Client: The target is a Phasin family protein, with this sequence: MHTNMGRMVGVDGSGSNASETTMSDRTFDPNTMIAAARESFAPLLKAQQEGFKAVERLARLQYAFAGDVLETGLARVHAAFHATSPAELLNQQTELTTQFVEKVRARAEEFASFTTEVQSKITQLGSEIAAKAVPTKKAA

The starting minibinder is: NAIDEFKEIAKESDDDDEAVRFFFDLFLDAIKFIESEEKKGGKGKDHNKKILSFLLTAFRLQIKIIKRLKKK

Consultant: Every structure and outcome here comes from computational prediction, not from measurement in an assay.

Client: Would L26I make the binder better?

Consultant: Probably, yes; it is predicted to improve on the starting design. In the binder's second helix, L26 lies against the target's V69, T72, R76 and F100. Isoleucine keeps F100 and trades the others for G73, while binder F22 loses touch with target V77. Glycine leaves a hollow in a helix surface, and isoleucine, which branches close to the backbone, may fit there more snugly. This design becomes the parent, on which further replacements are made.

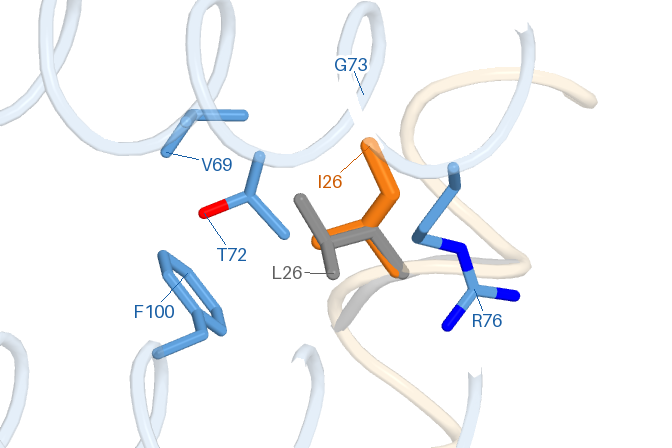
L26I beside target V69, T72, G73, R76 and F100, with the old side chain in gray, the new one in orange and the target's residues in blue. Here and below, any dashes link polar atoms that lie close in one sampled model; a bond that most other predictions lack is treated as absent in the text.

Client: Is binding impaired by H47M/A58G?

Consultant: Yes, it is predicted to be impaired, so the parent stays. Both positions are in the binder's third helix, where H47 grazes target R105 and A58 rests on target F65. The variant cannot be placed reliably on the target, so its contacts are unknown. Glycine removes the methyl group that meets F65 and tends to loosen helices, which is a plausible cause, though H47M may contribute too.

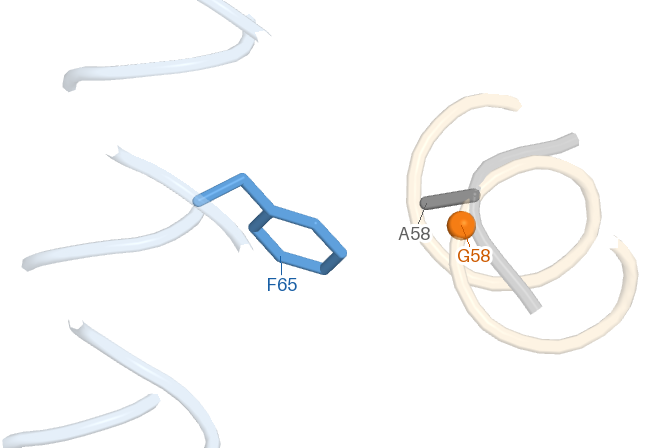
A58G beside target F65.

Client: F23L/F54M: good idea or bad idea for binding?

Consultant: Bad idea; predicted binding drops steeply, and neither replacement is kept. In the parent, F23 on the second helix touches target V69, and F54 on the third nestles among target F65, V104, R107, A108 and F111. No dependable arrangement emerges for the variant. Both new side chains are still hydrophobic, which suggests that the size or flat shape of a ring matters in at least one of these places.

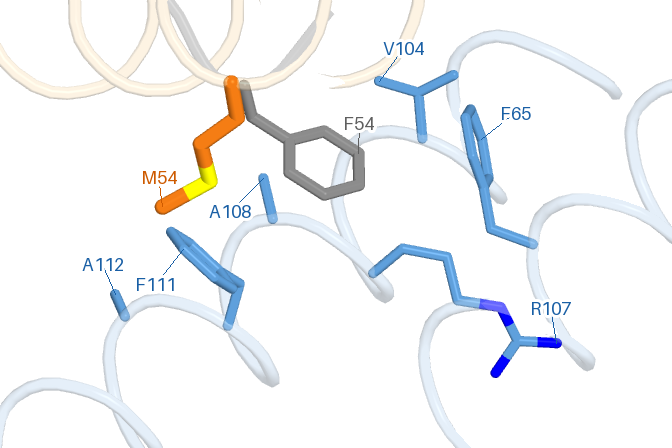
F54M, laid onto the parent's pose, among target F65, V104, R107, A108, F111 and A112.

Client: Were the binder to carry F33E/I51T, how would it fare against the target relative to the parent?

Consultant: Likely better than the parent. On the second helix, F33 touches only target V101. Glutamate keeps that contact, extends to T97 and T98, and forms a hydrogen bond with T98, so a polar tip may suit these threonines better than a ring does. On the third helix, T51 leans on target R105 as isoleucine does, and binder H47 and N48 gain hydrogen bonds to that arginine. Either replacement could account for the gain, and both carry forward.

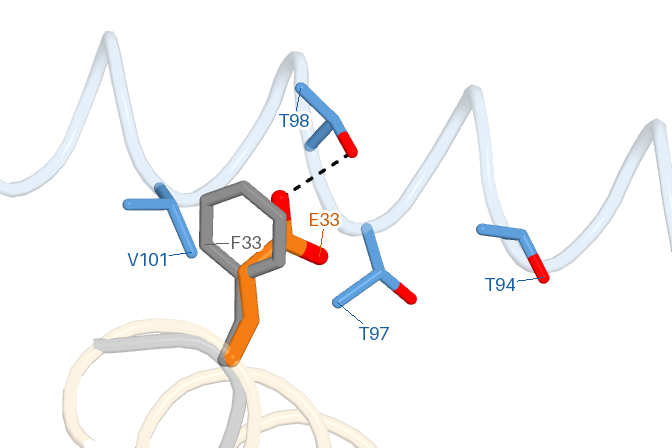
F33E beside target T94, T97, T98 and V101.

Client: I'm thinking about D25S for the binder. Is it worth it?

Consultant: Probably not; binding is predicted to fall sharply, so D25 stays. The contacts don't explain this: D25, on the second helix, has no consistent partner on the target, and the serine variant has no trustworthy placement. Perhaps the negative charge helps from a distance, or supports the binder's own structure.

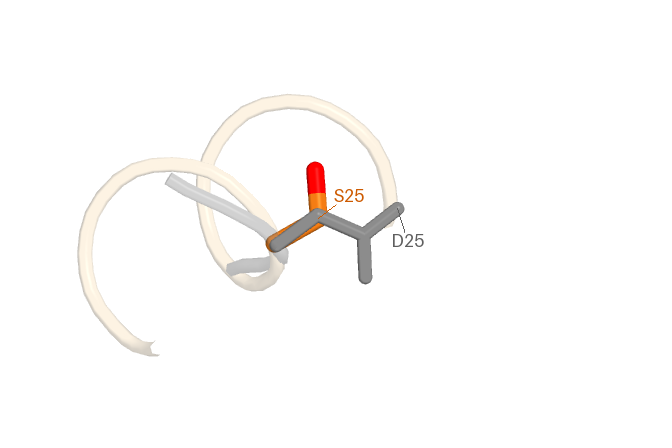
D25S, with no target residue close enough to be drawn.

Client: Would F54L make the binder better?

Consultant: Probably not; it looks far worse in the prediction, and the parent stands. The F54 ring occupies the patch formed by target F65, V104, R107, A108 and F111, and with leucine the complex is no longer well defined. Because this replacement comes alone, it singles out position 54. Leucine presumably fills the space less fully and cannot engage the target's phenylalanines as another aromatic ring can.

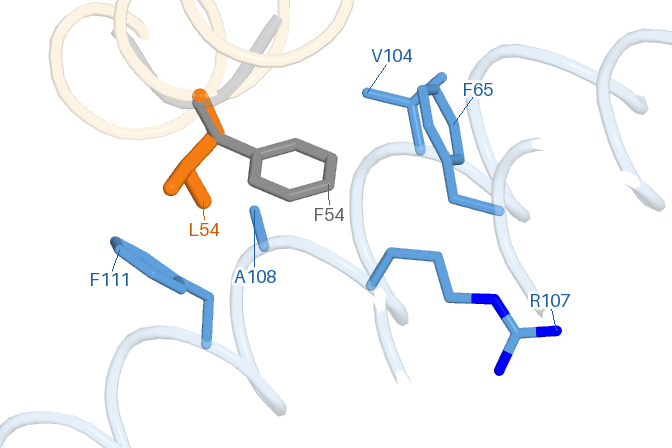
F54L, laid onto the parent's pose, among target F65, V104, R107, A108 and F111.

Client: Is binding impaired by E38K/A58Q?

Consultant: Not at all; it is predicted to be enhanced, and this becomes the parent. Position 38, on the second helix, makes no lasting target contact with either charge. Q58 lies on target F65 just as alanine does, while binder E33 lets go of target T97 and binder L61 eases away from target Q62. These contacts offer no clear reason for the gain. The longer glutamine may cover F65 better, or the charge reversal may help indirectly.

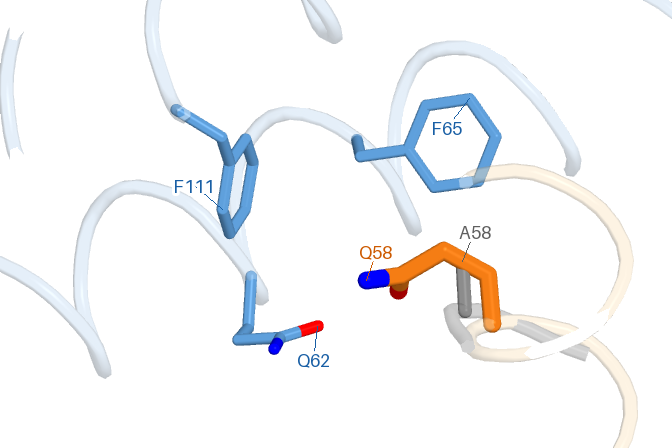
A58Q beside target Q62, F65 and F111.

Client: I26N/Q58Y: good idea or bad idea for binding?

Consultant: Bad idea; modelled binding drops a long way, so the parent is retained. Binder I26 sits against target G73 and F100, and Q58 against target F65, but the variant's position is too uncertain to assign contacts. Asparagine would put a polar amide into a nonpolar spot, and tyrosine might crowd F65. Either could be responsible.

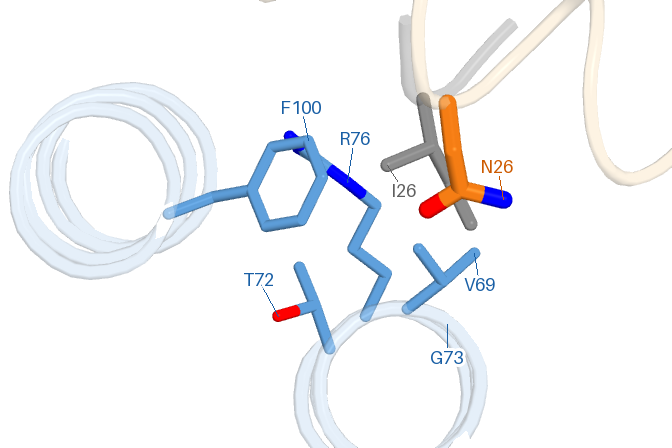
I26N beside target V69, T72, G73, R76 and F100.

Client: Were the binder to carry L61M, how would it fare relative to the parent?

Consultant: Likely on par with it. L61, on the third helix, only brushes target Q62, and methionine does the same. Binder T51 picks up a contact with target V104, to no evident benefit. Exchanging similar hydrophobic side chains at this edge of the interface seems to matter little, and the parent keeps L61.

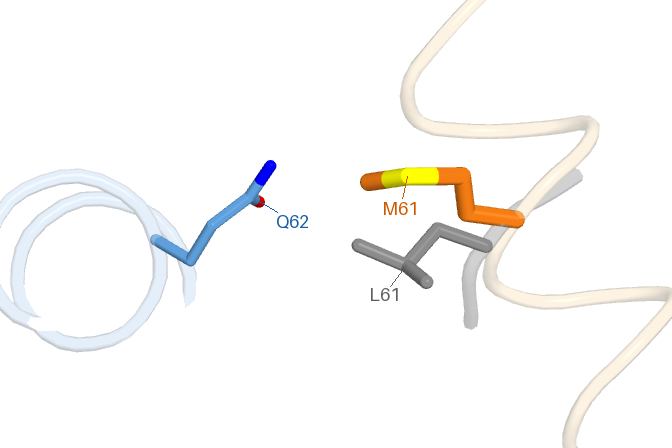
L61M beside target Q62.

Client: I'm thinking about D25G/Q58D. Is it worth it?

Consultant: Probably not; a large fall in binding is predicted, and the pair is dropped. In this parent, D25 just reaches target R76 and Q58 rests on target F65. The variant finds no convincing way to dock. Glycine removes a negative charge and may weaken the second helix, while aspartate would bring a charge up against the F65 ring. Given the D25S result, losing D25 might be enough by itself.

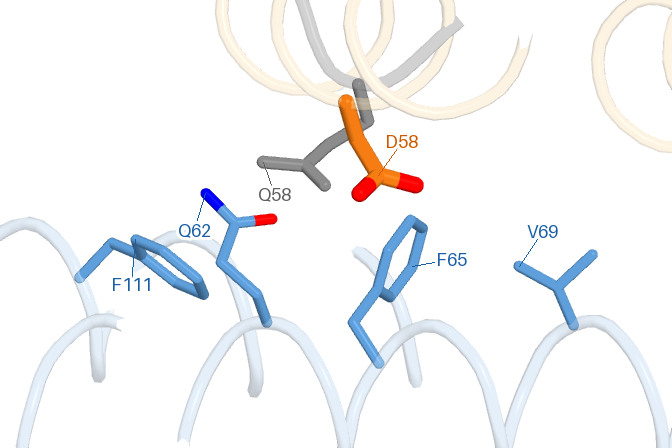
Q58D, laid onto the parent's pose, beside target Q62, F65, V69 and F111.

Client: Would D25E make the binder better?

Consultant: Probably not; predicted binding looks about unchanged, so D25 remains. Glutamate skims target R76 much as aspartate does. Since serine fares far worse, as does the design containing glycine, the likely requirement here is a negative charge, with some freedom in side-chain length.

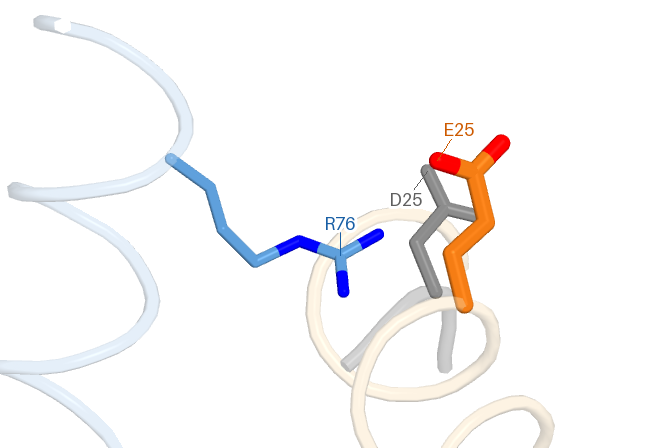
D25E beside target R76.

Client: Is binding impaired by H47L/F54Q?

Consultant: Yes, severely, according to the prediction, and the parent stays. There, H47 touches and hydrogen-bonds to target E109, while F54 sits among target F65, V104, R107, A108 and F111. The variant yields no reliable complex. Leucine cannot make that hydrogen bond, and glutamine puts a polar group into a largely hydrophobic patch. The F54L result makes the missing ring the leading suspect, though this pair cannot separate the effects.

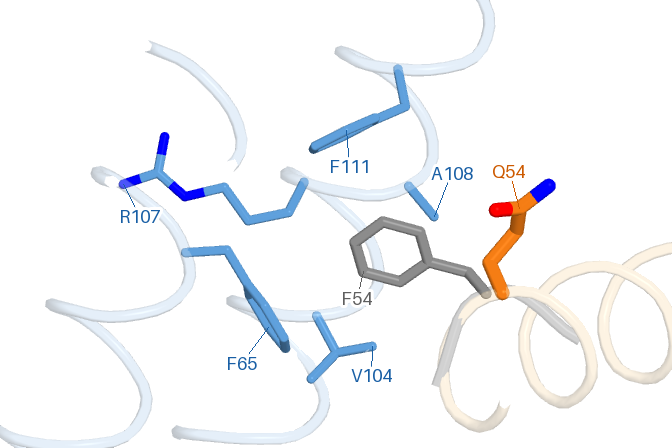
F54Q, laid onto the parent's pose, among target F65, V104, R107, A108 and F111.

Client: F27K/D29N: good idea or bad idea for binding?

Consultant: Neither, really; predicted binding holds steady. On the parent's second helix, F27 covers target F65 and V69, and D29 forms a salt bridge with target R76 and touches T97. K27 retains only F65, and N29 has no stable partner. However, the binder also sits differently on the target, which may offset the losses, so these contacts could still matter in the parent's arrangement. The pair is not carried forward.

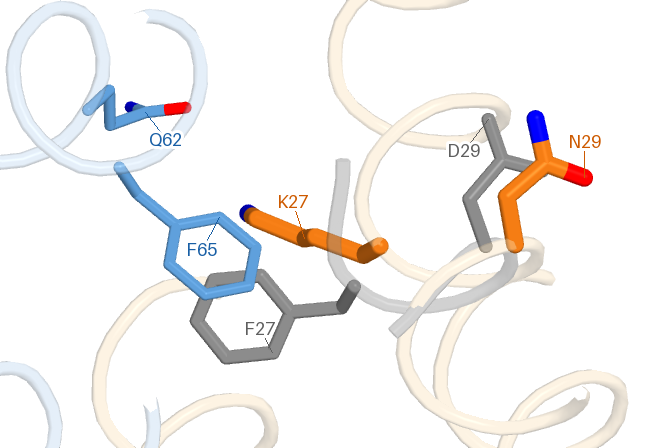
F27K/D29N, with the parent laid onto the new pose, beside target Q62 and F65.

Client: Were the binder to carry E33R/Q62F, how would it fare relative to the parent?

Consultant: Likely better, and it becomes the new parent. Like glutamate, R33 touches target V101 and hydrogen-bonds to T98, and it also lies along T97. That opposite charges both fit suggests that length and a polar tip count for more than the sign. The binder's own Q62, on the third helix, has no regular target contact, whereas F62 settles onto target F65 and A66. This added hydrophobic contact is an appealing explanation, but neither replacement appears alone.

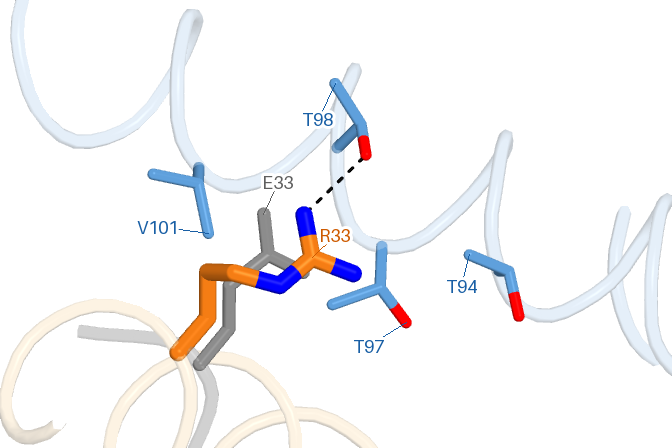
E33R beside target T94, T97, T98 and V101.

Client: I'm thinking about F6L/H47S. Is it worth it?

Consultant: Probably, yes. A gain in binding is predicted, and both replacements join the parent. Position 6, on the first helix, has no steady hold on the target before or after. H47 lies against target E109, while the smaller serine only grazes R105, and elsewhere binder F23 gains a contact with target L70. The replaced residues' own contacts don't account for the gain; a subtle shift in how the binder's helices sit might.

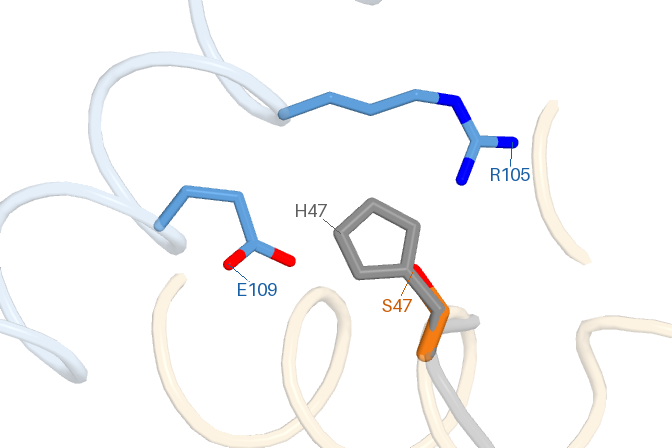
H47S beside target R105 and E109.

Client: Would T51S/F54L make the binder better?

Consultant: Probably not; it is predicted to be far worse, and the parent is kept. Binder T51 rests on target R105, and F54 still fills the patch between target F65, V104, R107, A108 and F111. Where the variant would sit is unclear. Serine gives up a methyl group, but F54L alone already causes a large predicted loss in an earlier parent, so the intervening gains apparently do not make the ring dispensable.

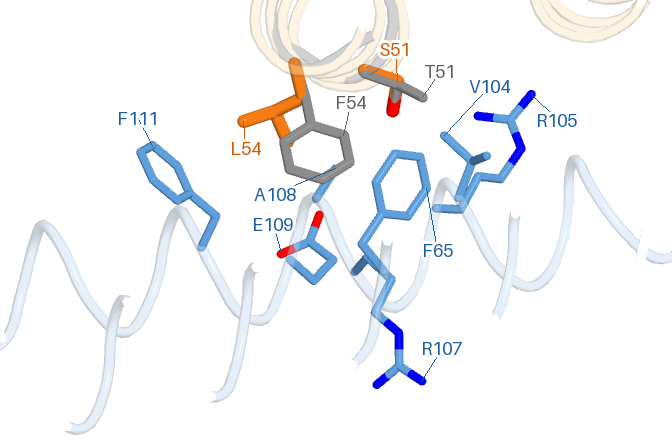
T51S/F54L, laid onto the parent's pose, among target F65, V104, R105, R107, A108, E109 and F111.

Client: Which design is best overall?

Consultant: The one carrying F6L/L26I/F33R/E38K/H47S/I51T/A58Q/Q62F relative to the start. It is predicted to bind far better than the starting design, and its interface is modelled with confidence.

Its sequence is: NAIDELKEIAKESDDDDEAVRFFFDIFLDAIKRIESEKKKGGKGKDSNKKTLSFLLTQFRLFIKIIKRLKKK

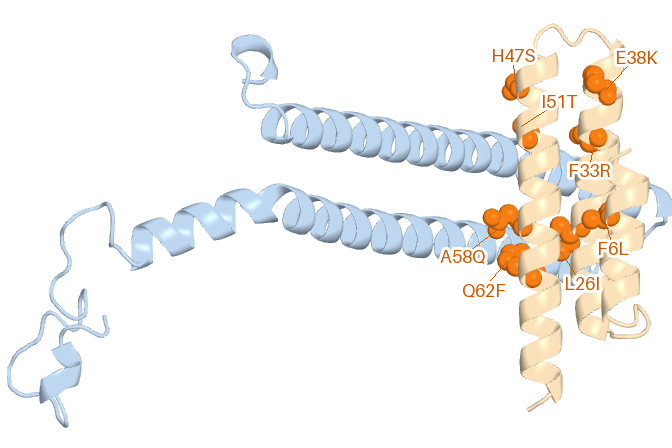
The whole final complex, with the target in pale blue, the binder in pale orange and the side chains that differ from the start as orange spheres.

Client: What does this target want from a binder?

Consultant: The predictions favor a hydrophobic face, built from the binder's second and third helices, laid across the target's helices. The clearest preference is for phenylalanine at binder position 54, among target F65, V104, R107, A108 and F111. Isoleucine is favored over leucine at 26, against target G73 and F100. Binder F22, F23, F27, A30, I34 and L55 fill out this face, and F62 extends it over target F65, A66 and V69.

Around it, the favored design places polar side chains. A long hydrogen-bonding residue at 33 meets target T98, and Q58 lies on target F65 while hydrogen-bonding to target Q62. Binder D29 pairs with target R76, and binder E37, N48 and T51 gather around target R105. These roles are less certain, since they rest on paired replacements or on modelled contacts alone. Position 25 appears to need aspartate or glutamate despite hardly reaching the target.

The predictions argue most strongly against giving up the ring at 54 or the negative charge at 25. More tentatively, because each comes with another replacement, they disfavor asparagine at 26 and glycine, tyrosine or aspartate at 58.